Substitutions in a minibinder against a bacterial PqqD family protein

Target, a bacterial PqqD family protein: MENKRNPMRKQDLVWREVDGEVVILTSDNKLMHVLNDVGSRIWTLLDGEHDLAAIAAIISTEYGEAEDTIKKDLVEHLEKLRQLNLLEE

Starting binder: MTRKEAYELVRKYFESKNGNKYLYIVFDYDGVSDEEFLENIEEFIEALESLAEKLKKSSSKEAKSFRDFLKKFAKLLRKAKDWVREVFEKRNQ

Co-folded model of the target and the binder:
Amino acid sequence: MENKRNPMRKQDLVWREVDGEVVILTSDNKLMHVLNDVGSRIWTLLDGEHDLAAIAAIISTEYGEAEDTIKKDLVEHLEKLRQLNLLEE
Amino acid sequence: MTRKEAYELVRKYFESKNGNKYLYIVFDYDGVSDEEFLENIEEFIEALESLAEKLKKSSSKEAKSFRDFLKKFAKLLRKAKDWVREVFEKRNQ
């Protein structure tokens, strides 16, 4: 059951958009993460102002993929980002 | 990471693209110096560029598509490496 706050990227991360794709450098975990174009767009929407359904609708409109498919993929992706300590909680 | 390992990683990414739609790769640099990490990124980039060059002789649609991806990805990583160097340099001041 998803009644938590809107997903938000951690505020103290070092990251940058490079050729339309996001690169995140975490000094604590010693990791560099490289997102693809859709993943990078999702990352910019992880601003605390969009819930999962809103993000899925935006991505569906911009990339032409079915909203229900994106919701499923987004749940899995957000879980991965949480495991990597990239989201506020 | 060796060139062979980089090739295998890129092939696994291509074959499993639907399994992780939004994240290309994670580089782990725990236990290495800043300079070693930058060298490791450079070696990976060079492996991508070398593979793209070898695929240049093939006229197949699949080889062309993979070659285009490798060149785009290598270019992205080269710019990312330059940015990471800037981050490391600022951190050391």

All structures and binding effects described here were predicted by computation, and none were measured.

The first trial made L23N+Y24F+L77F in the starting binder, the initial template. Loop residue Leu23 had rested on target Leu35, strand residue Tyr24 had hydrogen-bonded to target Glu21, and helical Leu77 had grazed target Met32 and Val34. The combination likely disfavored complex formation and was dropped. Phe77 gained packing, but Asn23 made little contact and Phe24, lacking a hydroxyl, lost the Glu21 bond. Either loss could have contributed.

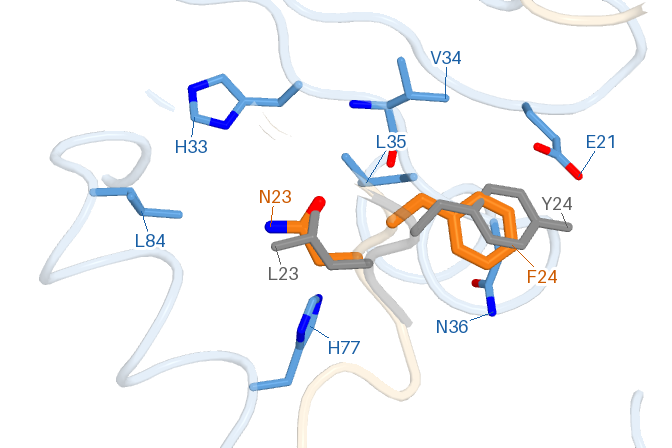
Y24F and L23N near target Glu21, Val34, Leu35 and Asn36, with old side chains gray, new ones orange and target residues blue. Throughout, dashed lines are the polar contacts of just the one model drawn; the text counts only contacts that most of the models share.

Next came A80Q, at a helical alanine lying against target Val23. According to the structural model, it decreased binding, so alanine stayed. Glutamine reached target Val18 and the Glu21 backbone, but binder Lys21 lost a salt bridge and Lys79 lost packing. The longer side chain may have unsettled the surrounding fit.

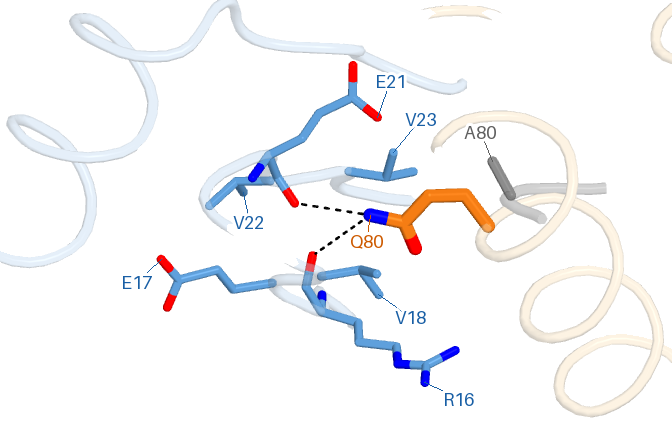
A80Q near target Val18, Glu21 and Val23.

Y22P replaced a loop tyrosine that touched target Val38, Gly39, Ile42, Asp73 and His77 and shared a backbone hydrogen bond with Asn36. The predicted call was enhanced binding, and this design became the template. Proline kept most of the packing, while binder Leu23 took over the Asn36 bond and Asn20 bonded to target Glu65. Proline restricts the backbone and cannot donate a hydrogen bond, so it plausibly set the loop in a better arrangement, even though binder Lys21 lost salt bridges.

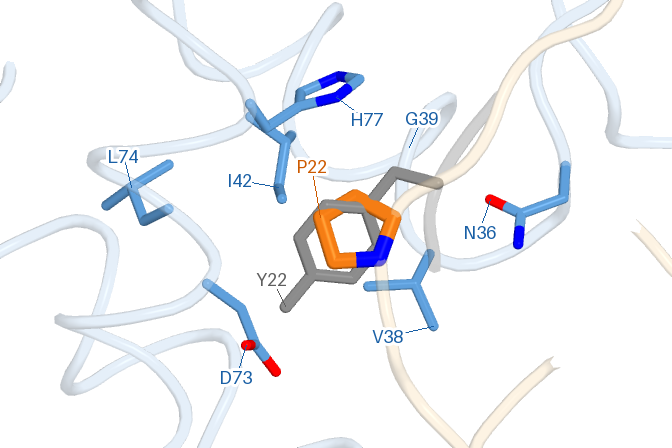
Y22P near target Asn36, Val38, Ile42, Asp73 and His77.

I41L altered a first-helix residue that had contacted target Met32. It likely left complex formation unaffected and was not kept. Leucine met the same methionine, suggesting that either hydrophobic shape served.

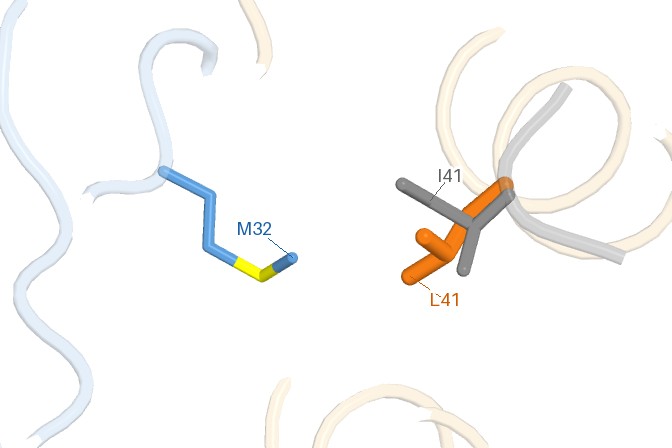
I41L beside target Met32.

L76S+K79E+F88L changed the second helix. Leu76 had leaned on target Glu21, Lys79 had formed a salt bridge with target Asp19, and Phe88 had lain against target Asn29 and Lys30. In the model, binding fell sharply, and the template stood. Ser76 scarcely reached the target, Leu88 had no stable contact, and Glu79 lost the bridge. Placing an acid near Asp19 was a plausible penalty, though inseparable from the lost packing.

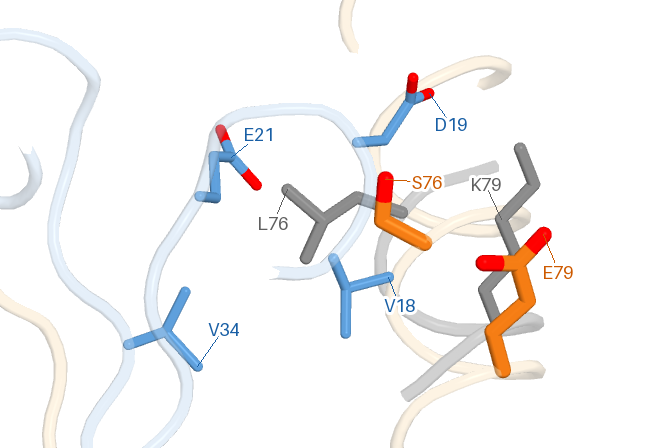
L76S and K79E near target Val18, Asp19 and Glu21.

S16A changed a loop serine with no lasting target contact. The prediction was essentially unchanged binding, and serine was retained. Alanine also stayed clear of the target, which probably explained the indifference.

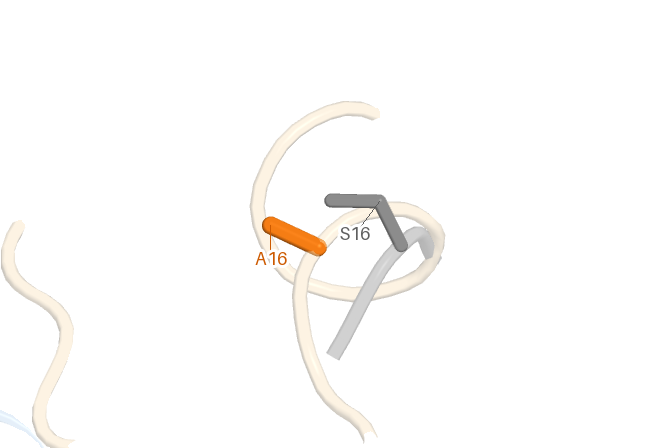
S16A, with no target residue near enough to draw.

In N20R+D30E+L76R, loop residue Asn20 had hydrogen-bonded to target Glu65 and the Tyr63 backbone, loop residue Asp30 to target Ser27, and Leu76 had touched target Glu21. The set likely disfavored complex formation and was discarded. Those hydrogen bonds disappeared, and neither arginine formed a salt bridge despite lying against acidic residues. The longer side chains may have fitted the local geometry poorly.

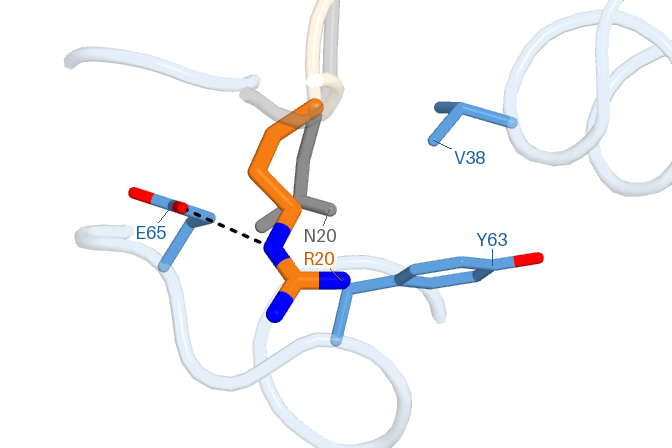
N20R near target Val38, Tyr63 and Glu65.

Y24V shortened the strand tyrosine, which in this template lay against target Leu35, Lys80 and Leu84. According to the model, binding stayed about the same, so the template was unchanged. Valine kept those partners and added target His33. The ring therefore seemed dispensable, perhaps because valine suits both strands and hydrophobic surfaces.

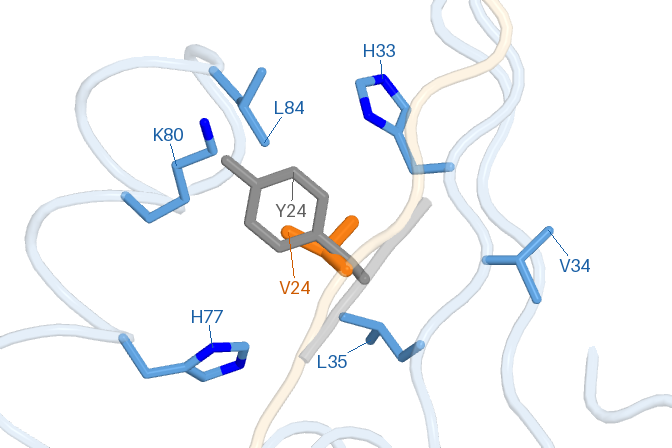
Y24V near target His33, Leu35, Lys80 and Leu84.

Y13F+L23A+Y24V paired that substitution with changes at loop residues Tyr13, which had no steady target contact, and Leu23, which held target Asn36 through its backbone. The predicted call was enhanced binding, making this the new template. Phe13 remained off the target, Ala23 preserved the backbone bonds, and Val24 met target His33, Leu35 and Leu84. Binder Ile25 and Val26 gained packing on target Val34 and Leu84, respectively. Smaller side chains may have let the strand settle, but since Y24V alone had been neutral, the gain apparently needed at least one companion substitution.

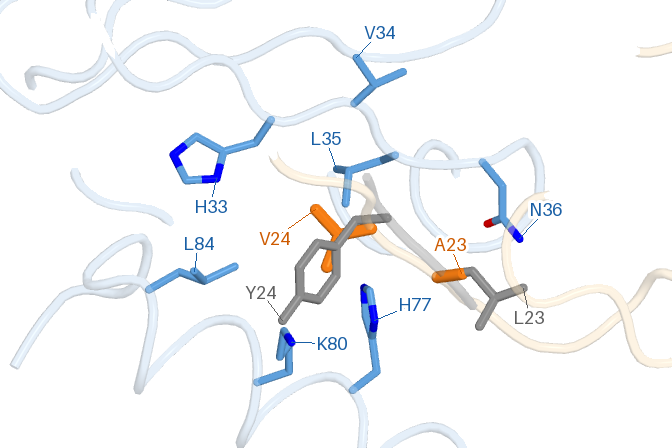
Y24V and L23A near target His33, Leu35, Asn36 and Leu84.

D30E+L76Y+L77Y altered Asp30, bonded to target Ser27, along with Leu76, against target Val18 and Glu21, and Leu77, just within reach of target Met32 and Val34. It likely disfavored complex formation strongly and was set aside. Both tyrosines found contacts, but the Ser27 bond vanished, as did the backbone bond from binder Val32 to target Lys30. Both losses had also accompanied the earlier D30E combination, hinting that aspartate's length mattered, although the rings might also have crowded the interface.

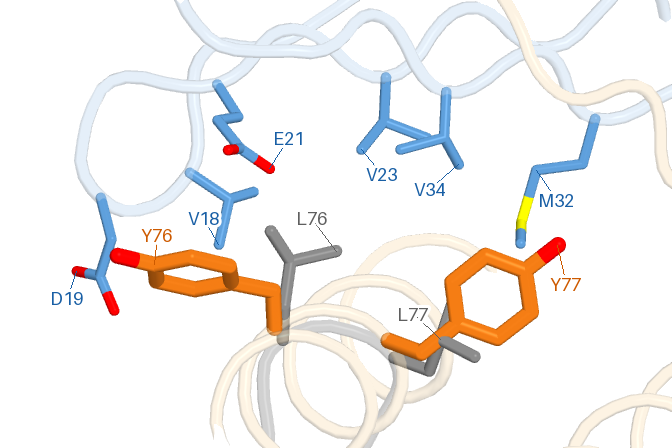
L76Y and L77Y near target Val18, Asp19, Glu21, Met32 and Val34.

D30Q+V32Q+W83E changed Asp30 again, loop residue Val32 with its backbone bond to target Lys30, and helical Trp83, which spread across target Val14, Trp15, Arg16, Val23 and Leu25. The model predicted a large decrease in binding, and the template remained. Gln32 kept its bond, while Gln30 lost Ser27. Glu83 formed a salt bridge with Arg16 but abandoned the rest of the patch. An ion pair probably could not replace such broad nonpolar burial, though W83E was never tested alone.

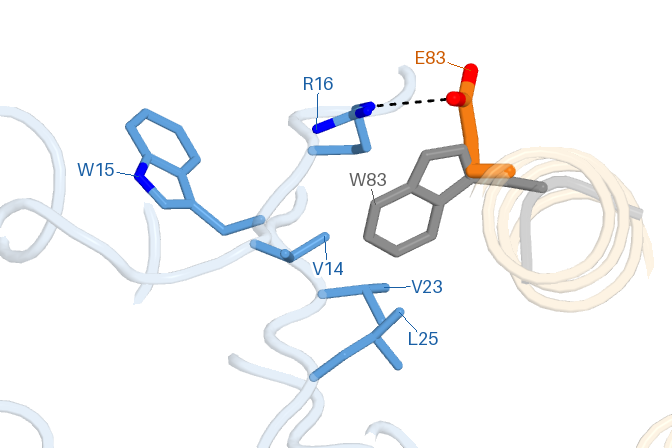
W83E near target Val14, Trp15, Arg16, Val23 and Leu25.

V84I enlarged a helical valine resting on target Leu25. The predicted call was no real change, and valine stayed. Isoleucine also reached target Met32, so the site appeared to accept an extra carbon without rewarding it.

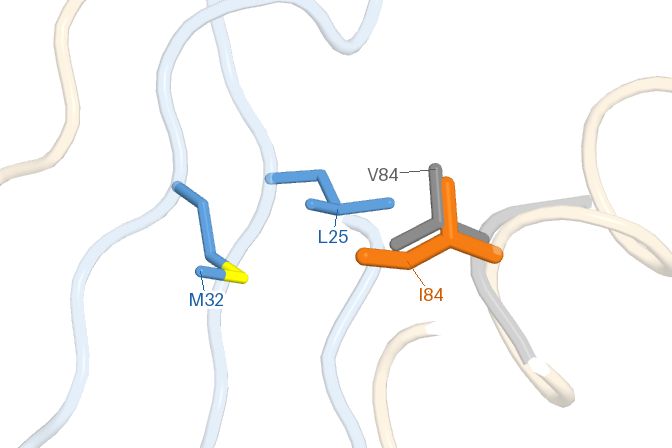
V84I beside target Leu25 and Met32.

In A23Y+Y29Q+F37H, loop residues Ala23 and Tyr29 had made backbone bonds to target Asn36 and Lys30, respectively, and helical Phe37 had pressed on that lysine. The combination likely weakened complex formation greatly and was not adopted. The backbone bonds survived, but His37 lost the Lys30 packing, binder Asp30 released target Ser27, and binder Ile25 lost packing on target Val34. Added bulk at 23 or greater polarity at 29 and 37 could have disturbed the fit.

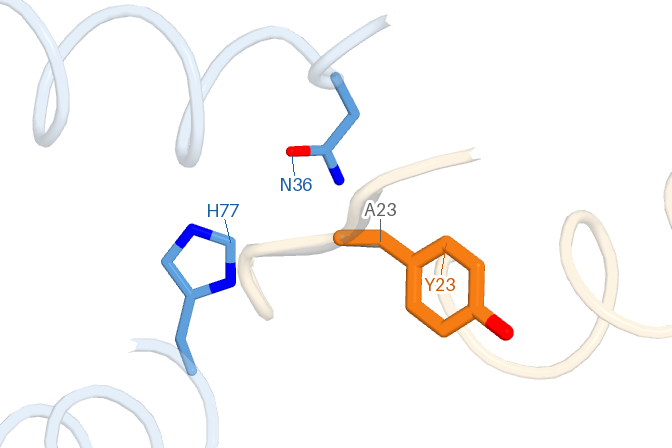
A23Y near target Asn36 and His77.

K21R replaced a loop lysine that touched target Asp73, paired with Glu76 and bonded to Asn36 through its backbone. According to the model, binding was little affected, so lysine remained. Arginine added a salt bridge to Asp73, suggesting that either positive side chain sufficed.

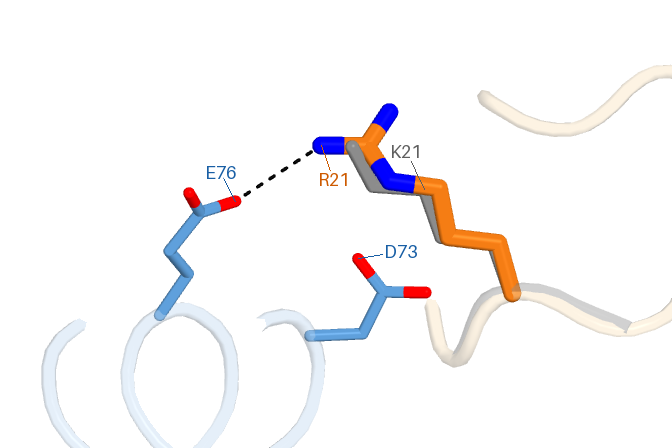
K21R near target Asp73 and Glu76.

R11K changed a loop arginine lacking steady target contact. Predicted binding was about the same, and the substitution was not kept. Lysine came near the like charge of target Lys80, apparently at little cost.

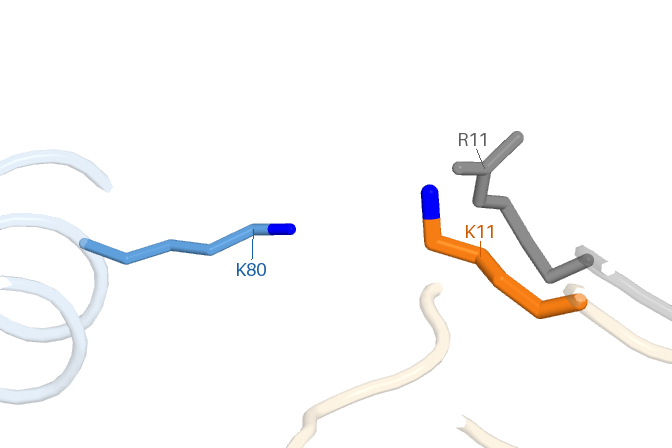
R11K near target Lys80.

N20S shortened the loop asparagine that touched target Tyr63 and hydrogen-bonded to Glu65. It likely left complex formation unaffected, and the template stood. Serine merely touched Glu65, so that hydrogen bond seemed dispensable and was unlikely to explain the earlier N20R combination by itself.

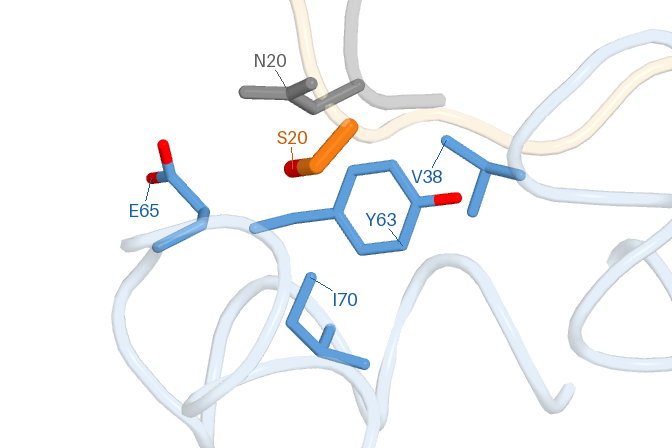
N20S near target Tyr63 and Glu65.

The best design carried Y13F+Y22P+L23A+Y24V and was predicted to bind better than the start, with a confidently modelled interface.

Final binder: MTRKEAYELVRKFFESKNGNKPAVIVFDYDGVSDEEFLENIEEFIEALESLAEKLKKSSSKEAKSFRDFLKKFAKLLRKAKDWVREVFEKRNQ

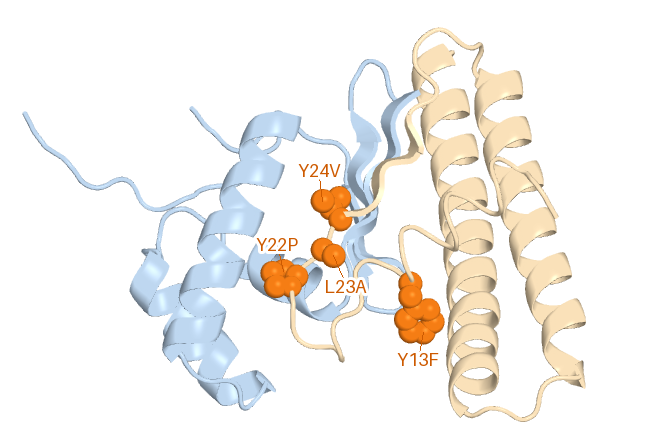
The final complex, with the target pale blue, the binder pale orange and side chains differing from the start as orange spheres.

The predictions favor a binder whose backbone pairs with target Lys30, Met32, Val34 and Asn36, using binder positions 29, 27, 25 and 23. They favor proline at 22, against target Val38, Ile42 and His77, the only substitution that helped alone. Small nonpolar residues suit 23 and 24, at least together with Phe13, while 21 accepts lysine or arginine near target Asp73 and Glu76.

On the second helix, the predictions favor tryptophan at 83 over the target's Val14, Trp15, Val23 and Leu25 patch, alanine at 80, and valine or isoleucine at 84. Glutamine at 80 is best avoided. Evidence from combined substitutions, and thus less certain, supports keeping binder Leu76, Lys79 opposite target Asp19, Asp30 beside target Ser27, and Phe37 and Phe88 against target Lys30. It also cautions against acids at 79 or 83 and aromatic rings at 77.